Scientist: What surface does this minibinder cover on its target, an esterase from Bacillota? Here are the sequences.

Target: MFIYKHEVQYYETDRMGITHHSNYVRWMEEARTLFLREIGWPYERIEEEGIISPVTSLSCEYKATSTFADEISIEITVKGVKSARLSFEYRMLNQDGTIVCTAVSEHSFMSKEGKFVNLKRDYPIFFDLLKEQSELK

Starting binder: MEEFWETILELLDILEEIIEEFGDDSEKQYAKAKEALEKYKGEYSEEQMDQLYMLVLVVFDDGYTKEEIIGIYKLVFN

This is the structural model for those sequences.
């Protein structure tokens, strides 16, 4: 389990001082970016290999509000990985340990020429790292 | 180009029919998919045939639907 800590900024809140719901999606991307860097496959490396990984779906459940200066811990885990499909799970907790958001994102792997990439066959080291992460509890 | 795209769409329809008919019988699904691919051998390059075979894999093993696959192609092609 990888944890990204984010402090809620003024510009992330609406007129009533509540974190706008779109920011949780942005924090998912930030957590994902840092996670991939941590395992040695930052997006820069993925792109150098000729792989693009579009987000194919996102879902969020908003459990509680957050506001300016709240410290949000975004816990990201690999839910699963297949030949051309990767799923992440997210839990976002405030400083009090209250869950503010849970989420899932789905990703494919494509070449820049628009072909599906078989990650398991063609990038087995990357696939195995993701698979190992999915088996952690 | 356009002919290959039409073949992709035709294959995706065939794969959906195979899933509907054979449910969770992976062995029969792949056997029927291989049969369907035989009619395209000789019409397309080795690289194009590999792409068609990859579509079989992403549908049967990765669980992508036709709609998802079309959407993913649109994200990449514009």
């Amino acid at each position: 389990m990888f944890i990204y800590k984010h402090e809620v900024q003024y510009y992330e809140t609406d007129r009533m001082g509540i974190t706008h719901h779109s920011n949780y999606v942005r924090w998912m991307e930030e957590a994902r970016t840092l996670f991939l860097r941590e395992i040695g496959w930052p997006y820069e490396r993925i792109e150098e290999e000729g792989i693009i990984s579009p987000v194919t779906s996102l879902s969020c459940e908003y459990k509680a509000t957050s506001t300016f200066a709240d410290e949000i811990s975004i816990e990201i885990t690999v839910k699963g990985v297949k030949s051309a499909r990767l799923s992440f799970e997210y839990r976002m907790l405030n400083q009090d340990g209250t869950i503010v958001c849970t989420a899932v994102s789905e990703h494919s792997f494509m070449s820049k020429e628009g072909k599906f990439v078989n990650l398991k066959r063609d990038y087995p080291i990357f696939f195995d790292l993701l698979k190992e992460q999915s088996e952690l509890k | 180009m356009e002919e290959f795209w039409e073949t992709i769409l035709e294959l995706l329809d065939i794969l959906e029919e195979i899933i509907e008919e054979f449910g969770d019988d992976s062995e029969k699904q792949y056997a029927k998919a291989k049969e369907a691919l035989e009619k395209y051998k000789g019409e397309y390059s080795e690289e194009q045939m590999d792409q068609l075979y990859m579509l079989v894999l992403v549908v049967f093993d990765d669980g992508y639907t036709k709609e998802e696959i079309i959407g993913i192609y649109k994200l990449v092609f514009n």

Colleague: Mostly the target's loop from M110 to N118, the stretch from K82 to R85, and a patch around I52 and T56. The binder meets these with its third and fourth helices and the loop between them. All structures and binding effects here are computed, not measured, and may be mistaken.

Scientist: The starting design is our baseline. Binder D62 lies against target K82, S83 and R85 and hydrogen-bonds to the backbone there. What does D62E do?

Colleague: Computed binding goes down. Glutamate keeps the hydrogen bonds but packs against target A84 instead of R85. The charge is unchanged, so the extra length probably fits less well.

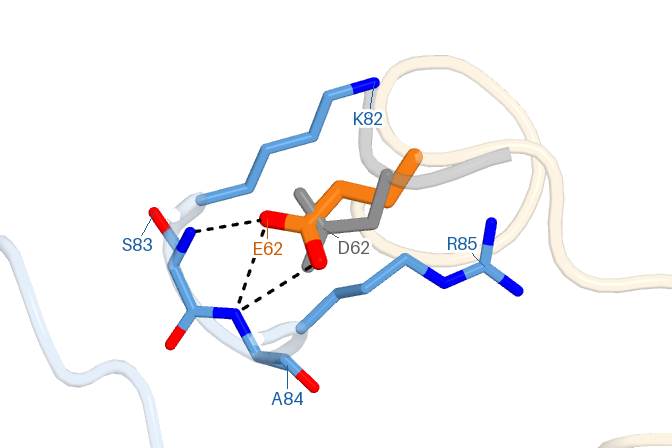
D62E beside target K82 to R85, with the old side chain gray, the new one orange and target residues blue. Throughout, dashed lines are the polar contacts of just the one model drawn; some don't hold up in repeat predictions, and the text doesn't count them.

Scientist: And Y64D? That loop tyrosine rests on target R85 and hydrogen-bonds to the backbone of A84.

Colleague: It is predicted to weaken binding. Aspartate forms a salt bridge with R85, but binder E68 loses its own. Swapping one ion pair for another apparently cannot repay the tyrosine's packing and hydrogen bond.

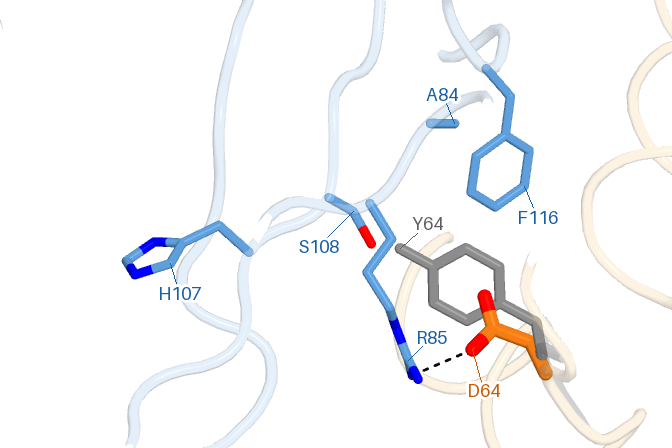
Y64D with target A84, R85, H107, S108 and F116.

Scientist: Binder L57, on helix 3, only grazes target S83 and N118. How does L57H fare?

Colleague: The calculation disfavors it, although histidine gains a hydrogen bond to S83. A bulky polar ring may be awkward at this edge.

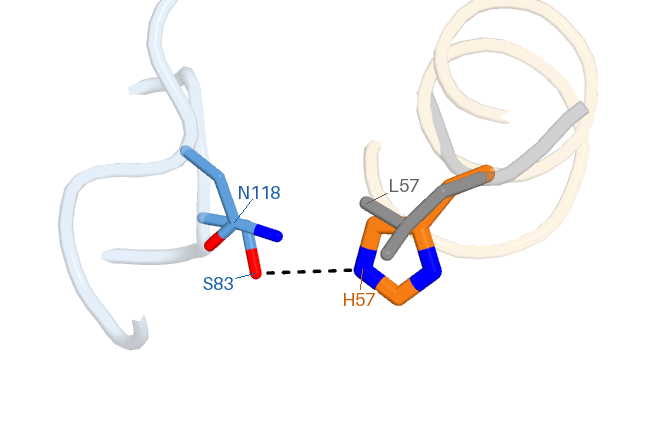
L57H near target S83 and N118.

Scientist: What about Q51R/D62E? Binder Q51 leans on target K115, and D62 holds the K82 to R85 stretch.

Colleague: That variant is expected to be a weaker binder. Arginine reaches the backbone of target E113, and glutamate bonds to the backbone from S83 to R85, while binder I72 and Y73 lose some packing. D62E is already disfavored alone, so arginine's own effect is unclear.

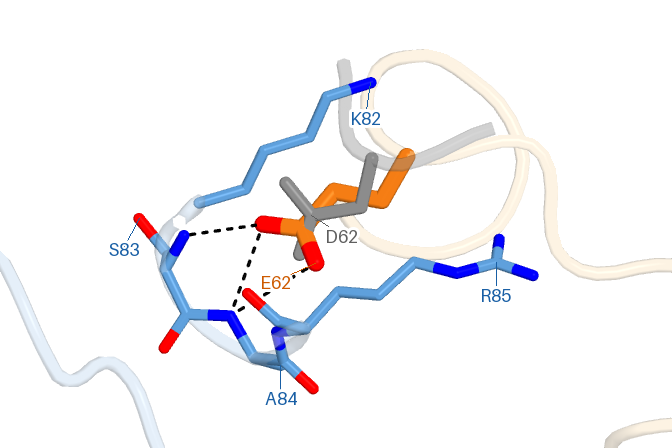
D62E in the Q51R/D62E variant, with target K82 to R85.

Scientist: Take G63E/Y73N. Binder G63 hardly meets target R85, while Y73, on helix 4, lies against target M110 and F116.

Colleague: The pair is predicted to destabilize the complex. Glutamate gains a salt bridge with target K82, but asparagine merely brushes G114, and binder D50 loses its salt bridge to target R121. Losing the aromatic packing is a plausible cause, though the changes aren't separated.

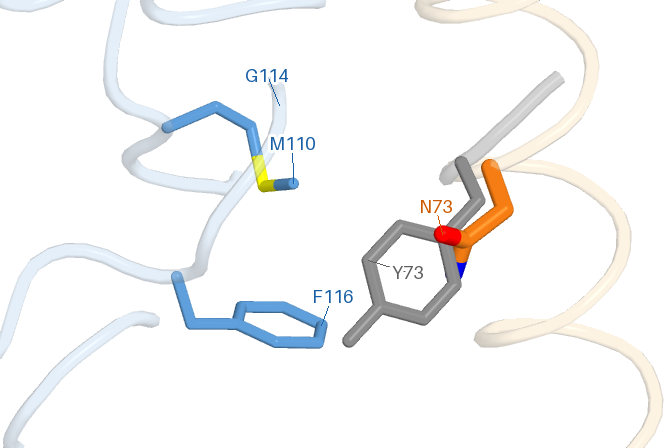
Y73N with target M110, G114 and F116.

Scientist: And L55F/L57I? Binder L55 sits on target F116, and L57 is at the fringe by S83 and N118.

Colleague: Computed binding stays about level. Phenylalanine still sits on F116 and isoleucine stays peripheral, so each seems to fill the old role. The baseline stands.

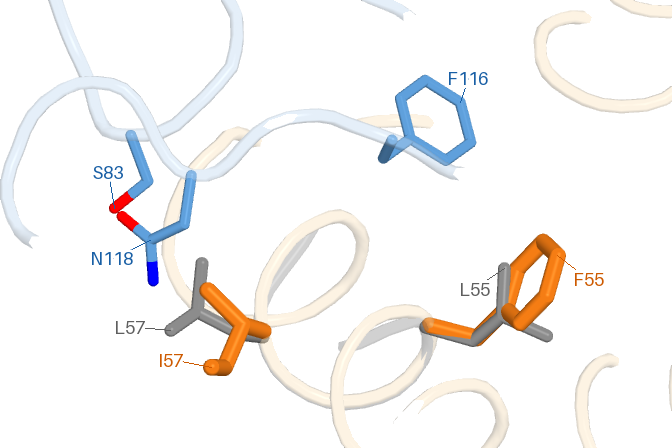
L55F/L57I with target S83, F116 and N118.

Scientist: Binder M54, on helix 3, packs against target F116 and N118. What happens with M54Q?

Colleague: It is predicted to strengthen binding and becomes the baseline. Glutamine lies along target K115 and hydrogen-bonds to the backbone of F116, while binder D50 gains a salt bridge with K115. The amide likely satisfies an exposed backbone group, which methionine cannot do well.

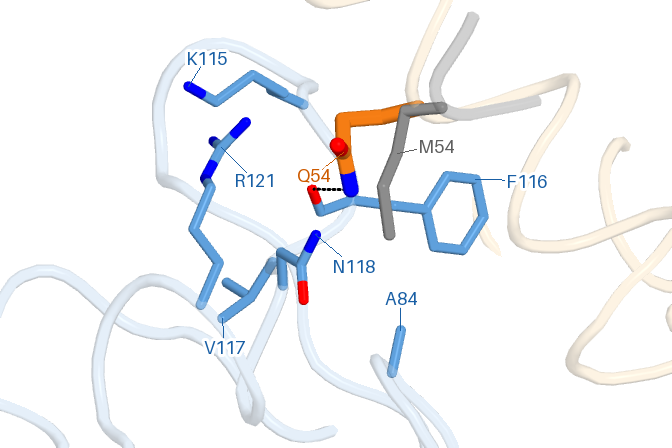
M54Q with target A84, K115 to N118, and R121.

Scientist: On that baseline, D62 hydrogen-bonds to the target backbone from S83 to R85, and to the S83 side chain. What about D62L?

Colleague: Computed binding drops. Leucine packs on target K82, A84 and R85, but only the bond from its own backbone survives, and binder Y64 loses hydrogen bonds too. Together with D62E, this suggests the site wants a short carboxylate.

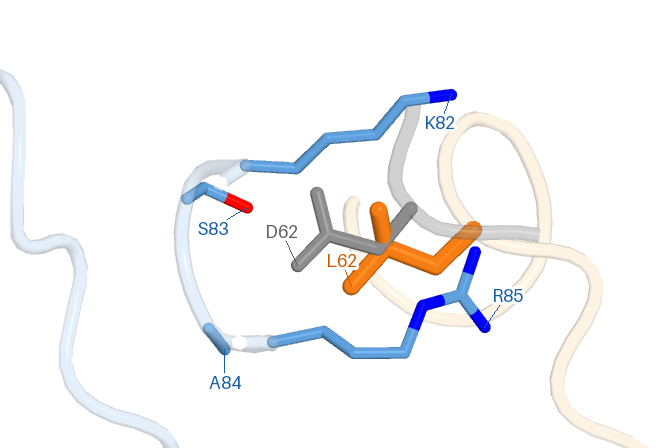
D62L against target K82 to R85.

Scientist: Binder L57 now just skims target N118. What does L57V do?

Colleague: The calculation favors it, so it is carried forward. Valine makes only glancing contact with target S83 and N118, which doesn't explain the gain. Less bulk may simply suit this edge.

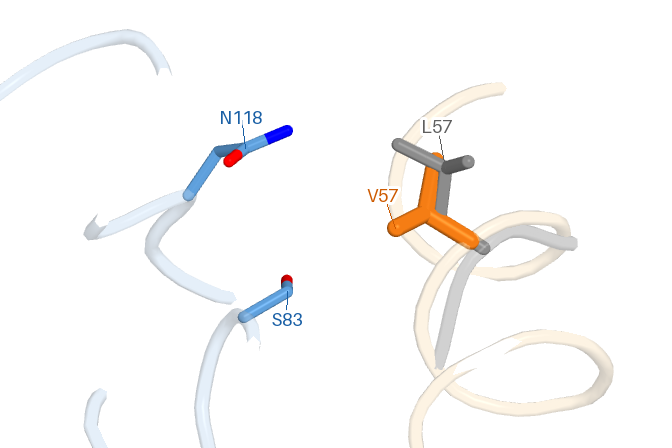
L57V near target S83 and N118.

Scientist: Binder Y73 now covers target M110, G114 and F116 and hydrogen-bonds to the G114 backbone. How about Y73F?

Colleague: Binding is predicted to weaken. The ring still meets M110 and F116, but the G114 bond goes, as does the salt bridge from binder D50 to target K115. The hydroxyl probably helps pin this loop.

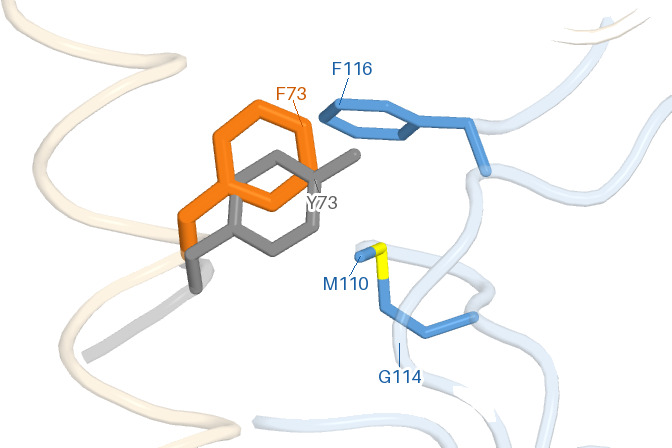
Y73F with target M110, G114 and F116.

Scientist: And E46P? Binder E46, in helix 3, has no lasting contact with the target.

Colleague: The prediction is essentially unchanged, and the baseline stays. Proline makes no lasting contact either. It often disrupts helices, but may be tolerated this early in one.

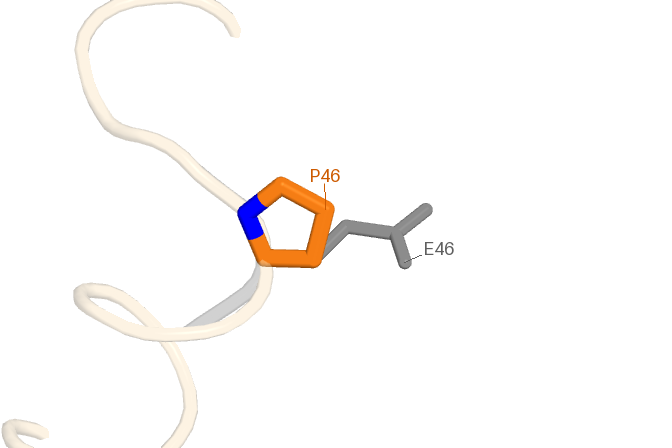
E46P, with no target residue near enough to show.

Scientist: What of I8K/E35K? These are in the binder's first and second helices, and neither steadily touches the target.

Colleague: The pair is predicted to stabilize the complex and joins the baseline. K8 just reaches target G114, K35 stays clear, and binder Q51 shifts its hydrogen bond from the backbone of G114 to that of E113. These small differences offer no clear explanation, and neither lysine can be credited alone.

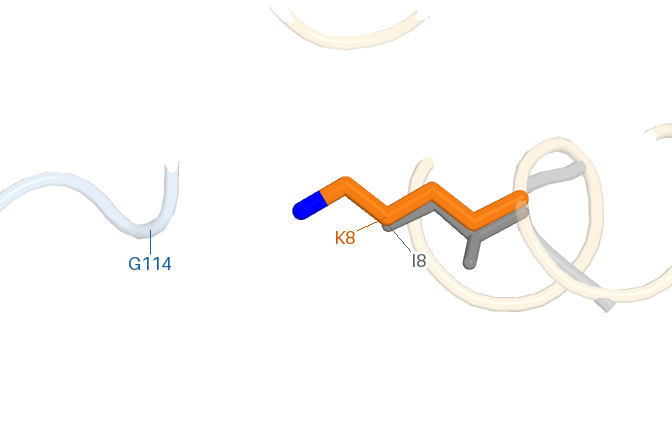
I8K near target G114.

Scientist: Binder Q54 now lies against target K115, F116 and N118, hydrogen-bonding to the F116 backbone and to N118. What does Q54V give?

Colleague: Computed binding falls sharply. Valine retains packing on F116 and N118 but loses the hydrogen bonds. Binder D50 also lets go of target K115, and Q51 of E113, so the glutamine appears to support a wider polar network.

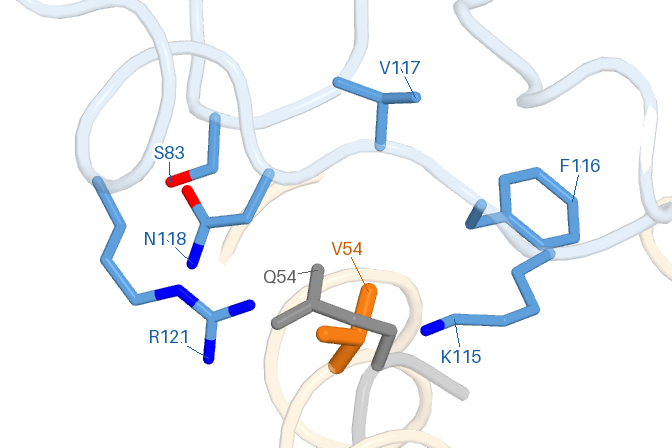
Q54V with target S83, K115 to N118, and R121.

Scientist: Binder Y64 rests on target R85 and, in this baseline, hydrogen-bonds to S108. And Y64H?

Colleague: It is expected to be a weaker binder. Histidine keeps the R85 packing but misses S108. Like aspartate, it probably lacks the reach of tyrosine's hydroxyl.

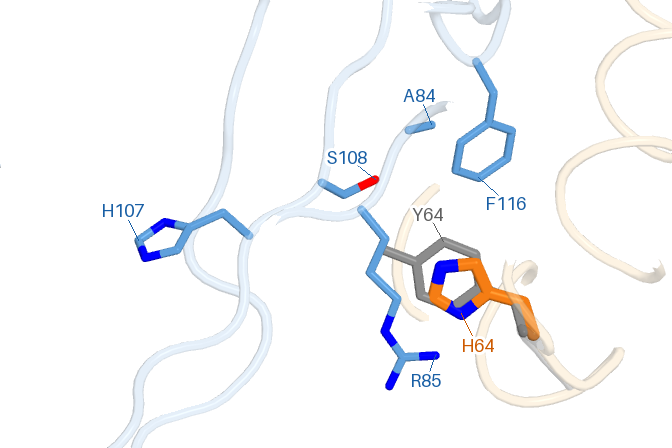
Y64H with target A84, R85, H107, S108 and F116.

Scientist: Consider Q51H/L55M. Binder Q51 bonds to the target's E113 backbone and leans on K115, while L55 contacts F116.

Colleague: Computed binding hardly moves, so the baseline is kept. Histidine trades the hydrogen bond for packing along E113 to K115, methionine loosens on F116, and binder K8 gains a bond to the target's G114 backbone. Gains and losses may cancel.

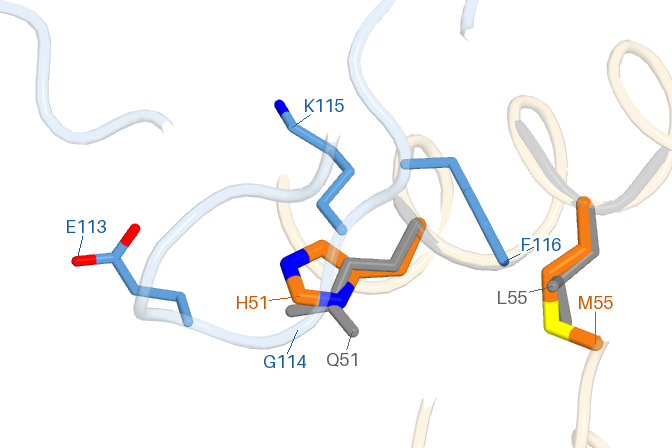
Q51H/L55M with target E113 to F116.

Scientist: And Q54M/K74N? Binder Q54 has its bonds to target F116 and N118, while K74, on helix 4, makes no steady contact.

Colleague: The calculation strongly disfavors it. Methionine packs on F116 and N118 without hydrogen bonding, the same D50 and Q51 contacts vanish as with valine, and N74 stays off the target. K74N isn't tested alone, but the other position 54 variants point to the missing glutamine.

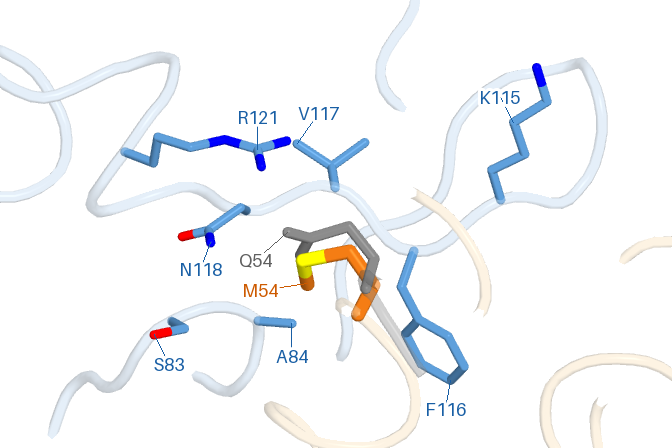
Q54M with target S83, A84, K115 to N118, and R121.

Scientist: Which design comes out best overall?

Colleague: The one with I8K/E35K/M54Q/L57V. It is predicted to bind far more strongly than the start, with a confidently modelled interface.

Its sequence is: MEEFWETKLELLDILEEIIEEFGDDSEKQYAKAKKALEKYKGEYSEEQMDQLYQLVVVVFDDGYTKEEIIGIYKLVFN

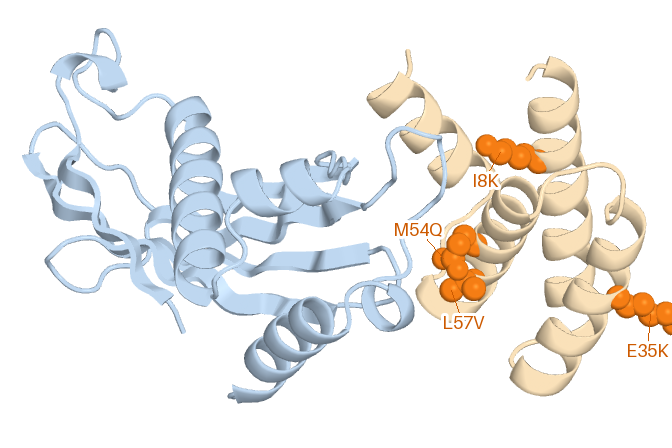
The final complex, with the target pale blue, the binder pale orange and the changed side chains as orange spheres.

Scientist: So what does this target want from a binder?

Colleague: The predictions favor a hydrophobic center ringed by well-placed hydrogen bonds. Binder L55, V58, I69, I72 and Y73 surround target F116, while L75, V76 and F77 cover the patch of target I52, P54 and M110. Of these, only 55 and 73 are varied here.

Around that center, they favor glutamine at binder 54 for the target's F116 backbone and N118, aspartate at 62 for the S83 to R85 backbone, and tyrosines at 64 and 73 to reach S108 and G114. Binder D50 pairs with target K115 and R121. Small valine suits 57, while 51 and 55 seem more tolerant.

The calculations argue against hydrophobic replacements at 54 or 62, a longer acid at 62, and shortening either tyrosine. They also caution against trusting a new salt bridge or hydrogen bond by itself, since several variants gain one while computed binding goes down.